# A nanobody against a DUF2190 domain

A threonine on one strand of the target offers a nanobody several kinds of partner at once: a hydroxyl and a backbone for hydrogen bonds, and a methyl group for packing. The target is a DUF2190 domain-containing protein from Alphaproteobacteria, possibly just one domain of it. All structures and binding effects described here come from computation, and none has been measured.

Target: MMQLYYDVLSFPVTAAGLFDDGALVSFAGVQVLADDAPVAGIAMHPATEVGMSVTTMGLGLATLTASGVVSAGNRVVSAVSGGVKAAGADPANVLGFALTSAADGAGVRVLFMPR

Starting nanobody: QVKLEESGGGLVQAGRSLRLSCAASEHTDSISRMGWFRQAPGKERESVAVIYRISDYISYADSVKGRFTISRDNAKKTLYLQMNSLKPEDTAVYYCAAQTGGRGYYDSWGQGTQVTVSS

Predicted structure:
């Protein structure tokens, strides 16, 4: 049985902004809402107030929202809309690899291993 | 899953406006974000606009920025898309979608409403 999340490594991040569970979180503790930006991990629960400790998955298996079409085998990067998108030719901040294909808005299974 | 029902589509002349509505069957506290998507014949589905519940962050596709406005009325459990200055290339089926808590993606989708923009 494949779990929705299989975390290899999770760590606390202090929230500097508000966001829902499943958000891509920066090292500064805010949701990542930019294309091809650095990501510390995935929020495992919401940040409902600034200063709270948020369990953040930094390595593992996750299902994330596809922004645009994502094909199995694609490298993925962060998207301005808040999910992941297929990387372009020269990505700066690869978050991992898609294990499934997904249409825009659908769930895509990601081997999550940001650099 | 949340049951979603779109309305407000139709045939409209280019340059005119339409407002789409999406009624949610359950209270929006369980919804982390909502969005409008569209799909034209022979094309891939594309996101049009998204709104996050907690942060109130809004994002638009470049092709609709300045013309479309997403909004919501939590009391009415309704999401809106105000579409101004419509163009023939906006012709598509428009879908309302929601991401419920504990999901990493949009898990609830409406049946869609047709928007046709004539020149």
């Amino acid at each position: 049985m494949m779990q929705l999340y299989y975390d290899v490594l999770s760590f606390p991040v202090t929230a500097a902004g508000l966001f829902d569970d499943g958000a891509l979180v920066s090292f500064a503790g805010v949701q990542v809402l930019a294309d091809d930006a650095p990501v510390a991990g995935i929020a495992m629960h919401p940040a409902t107030e600034v200063g709270m400790s948020v369990t953040t998955m930094g390595l593992g298996l996750a299902t994330l929202t596809a922004s645009g079409v994502v094909s199995a085998g694609n490298r993925v990067v962060s998207a301005v809309s808040g999910g992941v998108k297929a990387a372009g030719a020269d990505p700066a901040n690869v978050l991992g690899f898609a294990l499934t294909s997904a249409a825009d808005g659908a769930g895509v299974r990601v081997l999550f291993m940001p650099r | 899953q949340v049951k979603l029902e779109e309305s407000g589509g139709g045939l409209v002349q280019a340059g005119r406006s339409l407002r789409l509505s999406c009624a949610a069957s359950e209270h929006t506290d369980s919804i982390s974000r909502m969005g409008w998507f569209r799909q034209a014949p022979g094309k891939e589905r594309e996101s049009v606009a998204v709104i996050y519940r907690i942060s109130d962050y809004i994002s638009y596709a470049d092709s609709v920025k300045g013309r479309f406005t997403i909004s919501r009325d939590n009391a009415k459990k309704t999401l809106y898309l105000q579409m101004n200055s419509l163009k023939p290339e906006d012709t598509a089926v428009y879908y309302c979608a929601a991401q419920t808590g504990g999901r990493g993606y949009y898990d609830s989708w409406g049946q869609g409403t047709q928007v046709t923009v004539s020149s």

Numbering runs sequentially along each chain and follows no antibody scheme. The threonine is target Thr65, and the site also includes the loops bearing target Asp20, Asp21, Leu33 and Ser81. Every mutation is in the nanobody, and each mutant is compared with the parent sequence, the best design up to that point.

## CDR1 and CDR2 around target Thr65 and Ser81

The first mutant combines Arg33 to Ala with Tyr106 to Phe. Arg33 packs against target Thr65 and hydrogen-bonds to it and to the Ser81 backbone, while Tyr106 rests on target Thr65 and Gly105. The pair is predicted to destabilize the complex greatly. No reliable binding geometry emerges, and the effects of the two mutations cannot be separated.

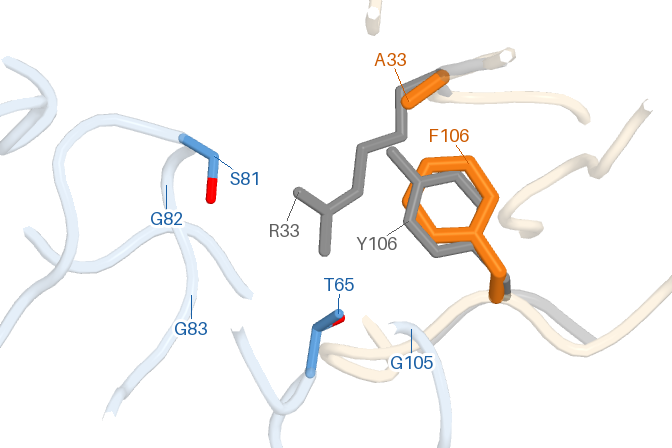
Arg33 to Ala and Tyr106 to Phe, overlaid on the parent pose near target Thr65, Ser81 and Gly105, with old side chains gray, new ones orange and target residues blue. The close-ups each come from a single predicted structure, whose polar contacts are dashed; a bond that most other predictions lack is treated as absent in the text.

Arg33 to Phe comes next, with Tyr52 to Asn. Tyr52 lies against target Leu33 and, like Arg33, bonds to the Ser81 backbone. Severe destabilization is predicted, and the nanobody's placement is again uncertain. Giving up both bonds to Ser81 at once may be part of the cost.

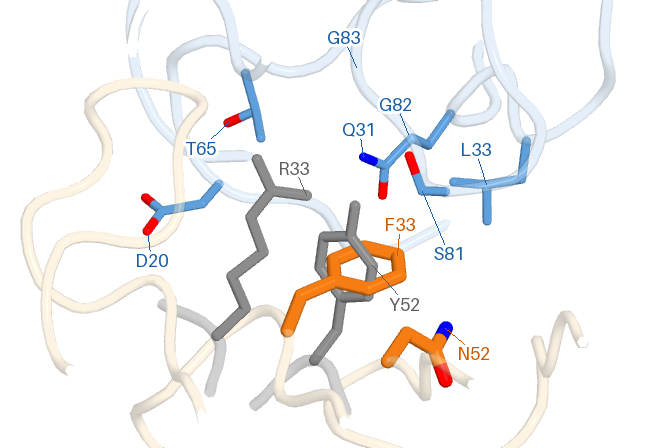
Arg33 to Phe and Tyr52 to Asn near target Leu33, Thr65 and Ser81.

Tyr52 to Gln and Tyr57 to Val replace both rings that touch target Leu33; Tyr57 also bonds to the backbone of target Val80. This mutant is predicted to destabilize the complex markedly. Val57 still meets Leu33, but Gln52 only grazes the surface, both backbone bonds disappear, and packing loosens at target Thr65 and Gly105. The shorter side chains probably cannot span the same distances.

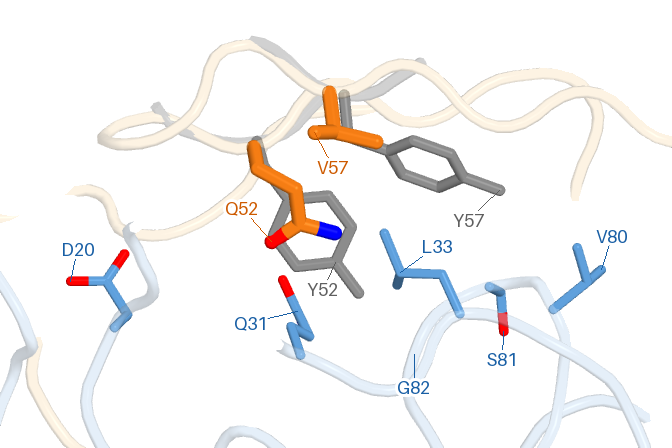
Tyr52 to Gln and Tyr57 to Val near target Leu33, Val80 and Ser81.

Ser32 to Gly removes a side chain that rests on target Asp20, and Tyr52 to Phe removes the hydroxyl from the residue bonded to target Ser81. Together they are predicted to destabilize the complex substantially. Phe52 keeps Leu33 but loses the bond, Gly32 hardly reaches Asp20, and Arg33 leaves Thr65. New packing of Arg103 on target Leu4 apparently cannot compensate.

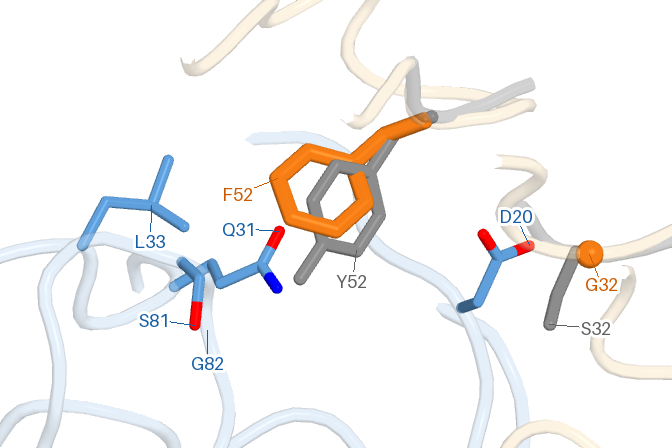
Ser32 to Gly and Tyr52 to Phe near target Asp20, Leu33 and Ser81.

## CDR3 and CDR2 along target Asp20, Thr65 and Ser81

Arg33 to Ala, at the contact with target Thr65 and Ser81, is now paired with Gly101 to Arg, where the glycine only brushes target Asp21. The combination is predicted to stabilize the complex greatly and becomes the parent sequence. Ala33 has no persistent contact, while Arg101 packs against target Asp20 and forms a salt bridge with it. Ser59 settles onto target Ser81, and Tyr52 leaves Leu33. A positive charge beside two aspartates is a plausible source of the gain, although this mutant isolates neither mutation.

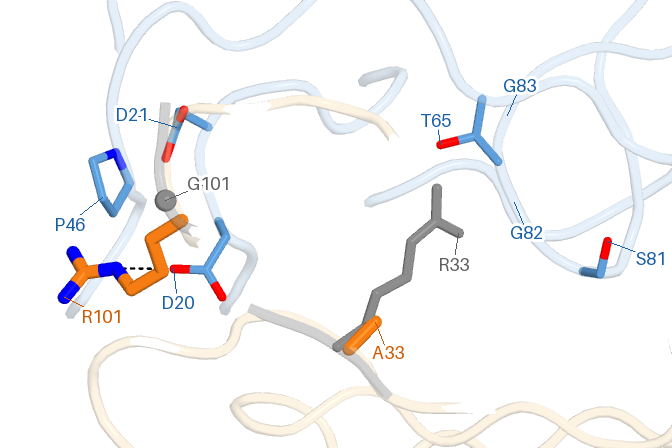
Arg33 to Ala and Gly101 to Arg near target Asp20, Asp21, Thr65 and Ser81.

In this parent, Ile54 packs against target Leu18 and Phe19, and the backbone of Gly104 hydrogen-bonds to both the backbone and side chain of target Thr65. Ile54 to Leu with Gly104 to Asn is predicted to destabilize the complex severely. The model finds no dependable arrangement in which to examine either change.

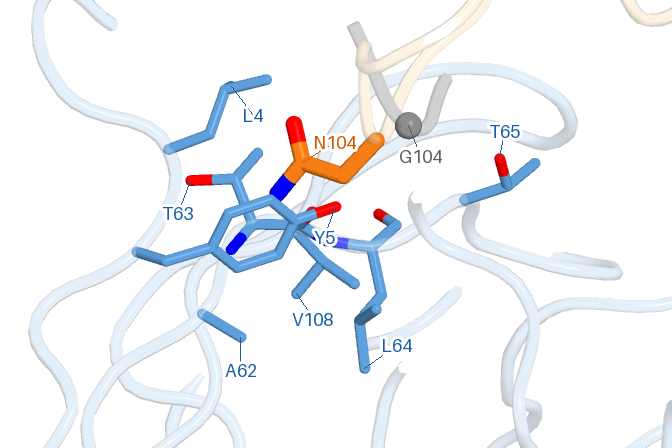
Gly104 to Asn, overlaid on the parent pose beside target Thr63, Leu64 and Thr65.

Gly104 to Asn alone tests the same contact with target Thr65. The predicted destabilization is again large, with no settled pose, so this mutation suffices without Leu54. Glycine probably permits a close approach or a backbone conformation that asparagine cannot match.

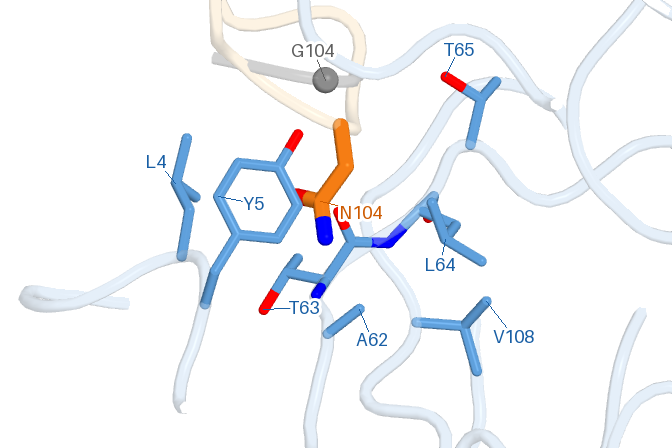
The single mutation Gly104 to Asn beside target Thr63, Leu64 and Thr65.

Ser59 to Val alters the small residue resting on target Ser81. It is predicted to destabilize the complex heavily, and the binding geometry becomes uncertain. A branched, nonpolar side chain may fit poorly against this polar loop.

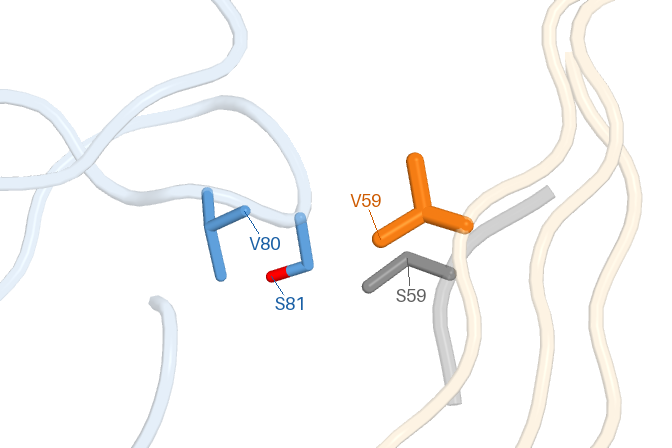
Ser59 to Val beside target Val80 and Ser81.

Gln99 makes only glancing contact with target Thr65. Gln99 to Arg is predicted to stabilize the complex, and it joins Ala33 and Arg101 in the parent sequence. Arg99 hydrogen-bonds to the backbone of target Asp21, while Arg101 withdraws from its packing on Asp20. The longer side chain probably helps by reaching the acidic loop with a charged donor.

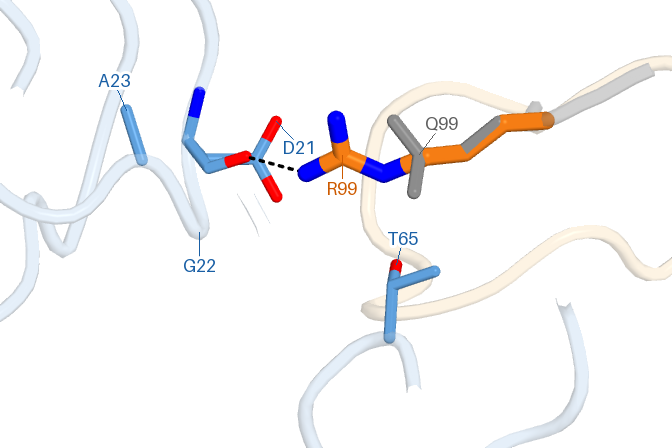
Gln99 to Arg near target Asp21, Gly22, Ala23 and Thr65.

## Aromatic contacts and the arginines of CDR3

Tyr57 to Trp enlarges the ring that meets target Leu33 and Val80. It comes with Arg101 to Tyr, at a residue that now only skims target Asp20, Asp21 and Pro46. The prediction is a strongly destabilized complex. Yet Trp57 preserves both contacts, Tyr101 packs on Asp20, and Arg99 gains a salt bridge to it, while Ile54 loses target Thr48. These contacts explain little, though the lost positive charge may matter.

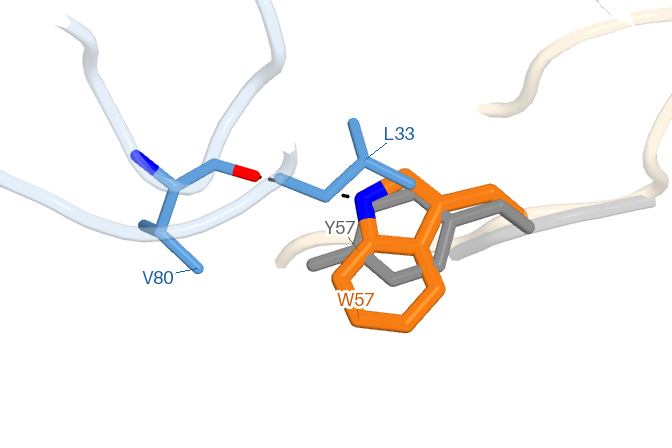
Tyr57 to Trp beside target Leu33 and Val80.

Tyr106 packs on target Thr65 and Gly105 and shares a backbone hydrogen bond with the latter. On its own, Tyr106 to Phe is predicted to destabilize the complex. Phe106 retains all these contacts, so they do not reveal why the hydroxyl is favored.

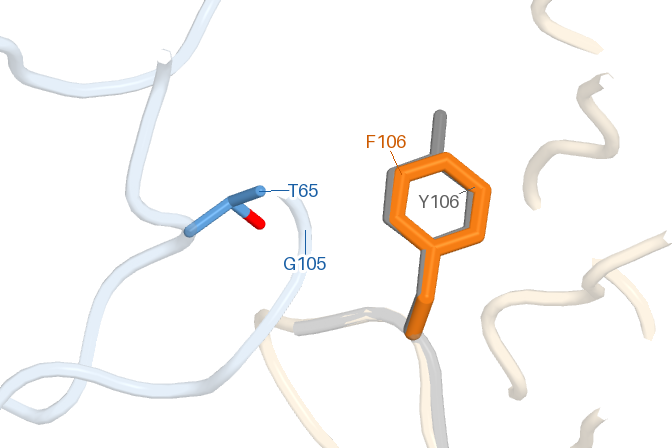
Tyr106 to Phe beside target Thr65 and Gly105.

The same Tyr106 to Phe is then joined by Arg101 to Gly, which removes the side chain lying loosely by target Asp20 and Asp21. Here the predicted destabilization is large. Phe106 keeps its contacts, but Arg99 loses its bond to Asp21 and Ile54 leaves target Thr48. Because the penalty exceeds that of Phe106 alone, Arg101 appears to contribute despite its light contact, perhaps through electrostatic attraction.

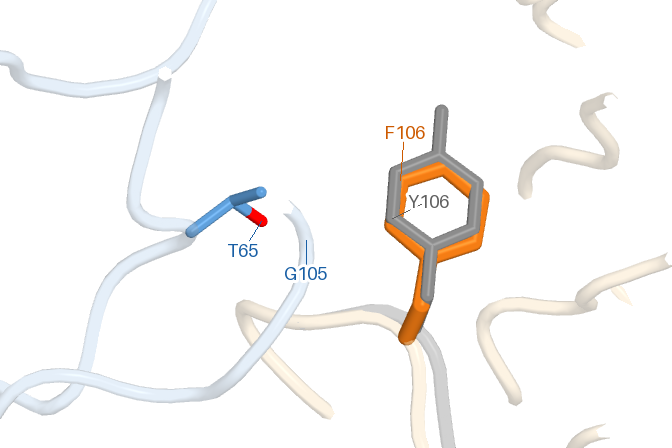
Tyr106 to Phe, from the mutant also carrying Arg101 to Gly, beside target Thr65 and Gly105.

Arg99 to Gln changes the residue bonded to target Asp21, and Arg103 to Gly changes one that lightly touches target Met1, Leu4 and Asp21. This mutant is predicted to destabilize the complex considerably. Gln99 bonds to target Thr65 instead, and Tyr105 gains contacts with Leu4 and Thr65, but CDR2 loses packing on target Ser81 and Thr48. Removing two positive charges near the acidic loop is a likely cause.

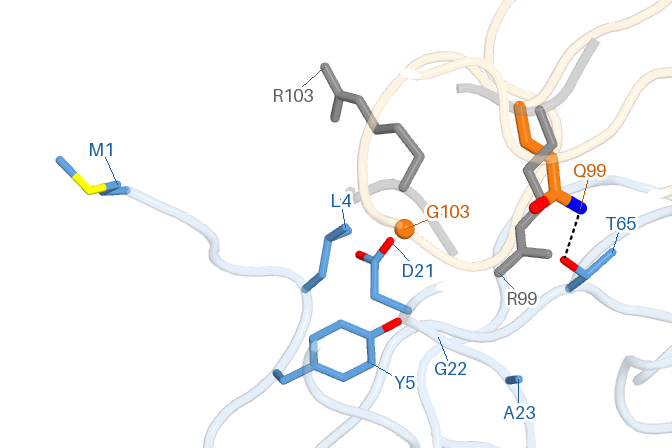
Arg99 to Gln and Arg103 to Gly near target Leu4, Asp21 and Thr65.

## The Ser81 loop and the rim of Asp20 and Asp21

In the parent sequence, Tyr52 both packs on target Ser81 and bonds to its backbone. Tyr52 to Thr is predicted to destabilize the complex. Thr52 merely grazes target Asp20, and Ile54, Ser59 and Arg99 each lose a contact. Threonine has a hydroxyl, but seemingly too little reach to deliver it.

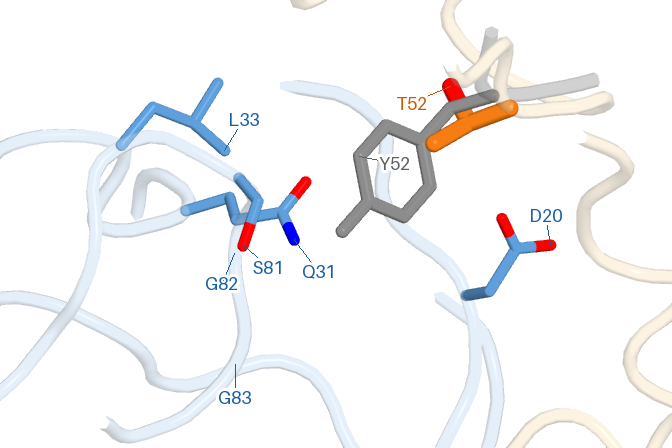
Tyr52 to Thr near target Asp20, Leu33 and Ser81.

Tyr52 to Asp puts a carboxylate at the same contact with target Ser81. A large destabilization is predicted, and no trustworthy pose remains. Aspartate is also short, and its charge may be repelled by target Asp20.

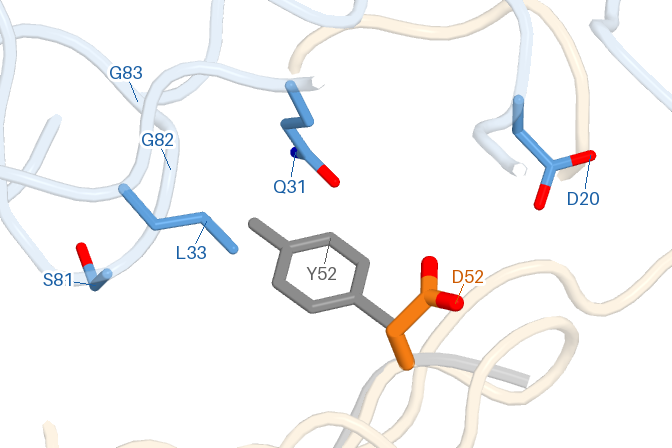
Tyr52 to Asp, overlaid on the parent pose near target Asp20 and Ser81.

Ser32 to Lys introduces a positive charge where the serine rests against target Asp20. It is predicted to destabilize the complex sharply, leaving the nanobody without a well-defined position. Lysine may be too bulky for this spot, whatever its charge offers.

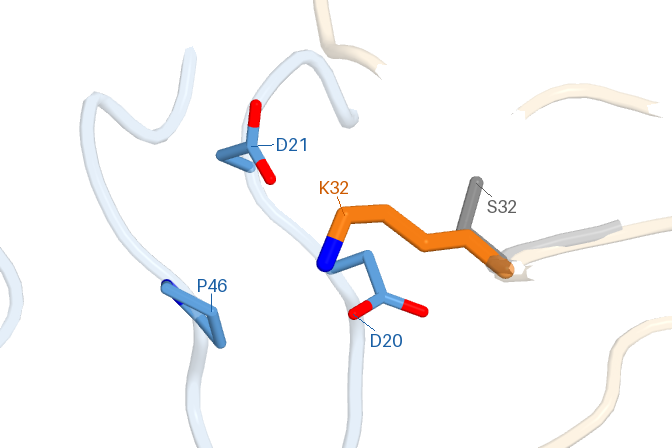
Ser32 to Lys near target Asp20, Asp21 and Pro46.

Arg101 to Lys keeps the charge beside the target's aspartates, while Gly102 to Trp adds a large ring to a residue whose backbone bonds to target Asp21. The two are predicted to destabilize the complex profoundly, and no reliable pose is found. Crowding by tryptophan is plausible, but the lysine cannot be excluded as a cause.

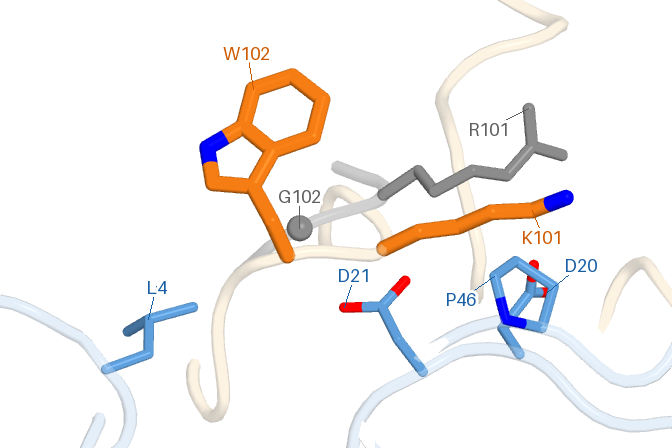
Arg101 to Lys and Gly102 to Trp near target Leu4, Asp20, Asp21 and Pro46.

## The assembled interface

The best design carries Arg33 to Ala, Gln99 to Arg and Gly101 to Arg. Its interface is modelled with confidence, and it is predicted to form a far more stable complex than the starting nanobody.

Final nanobody: QVKLEESGGGLVQAGRSLRLSCAASEHTDSISAMGWFRQAPGKERESVAVIYRISDYISYADSVKGRFTISRDNAKKTLYLQMNSLKPEDTAVYYCAARTRGRGYYDSWGQGTQVTVSS

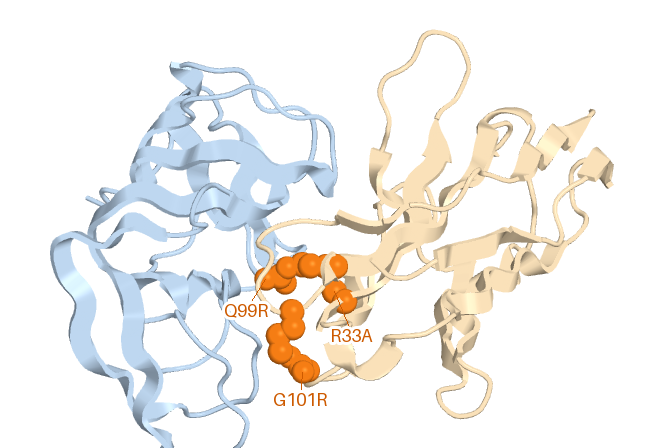
The whole final complex, with the target pale blue, the nanobody pale orange and the side chains that differ from the start as orange spheres.

The predictions favor arginine at nanobody positions 99 and 101, facing target Asp20 and Asp21, and possibly at 103. Along target Thr65 and Gly105, they favor backbone bonding through Gly104 and Tyr106, with Tyr105 packed against target Thr63, Ala106 and Gly107. Arg33 can give way to alanine, at least in company with Arg101.

In CDR2, the favored arrangement has Tyr52 and Tyr57 reaching the backbones of target Ser81 and Val80, a small Ser59 beside them, and Ile54 against target Leu18, Phe19 and Thr48. Framework residues Phe37, Glu44, Arg45, Ser47 and Trp109 cover target Val69, Asp104 and Gly105, though no mutant tests them.

The predictions argue against short or acidic side chains at position 52, losing the hydroxyl at 106, and added bulk at 32, 59, 104 and probably 102. Positive charge appears to suit this target where there is room for it to approach the acidic loop.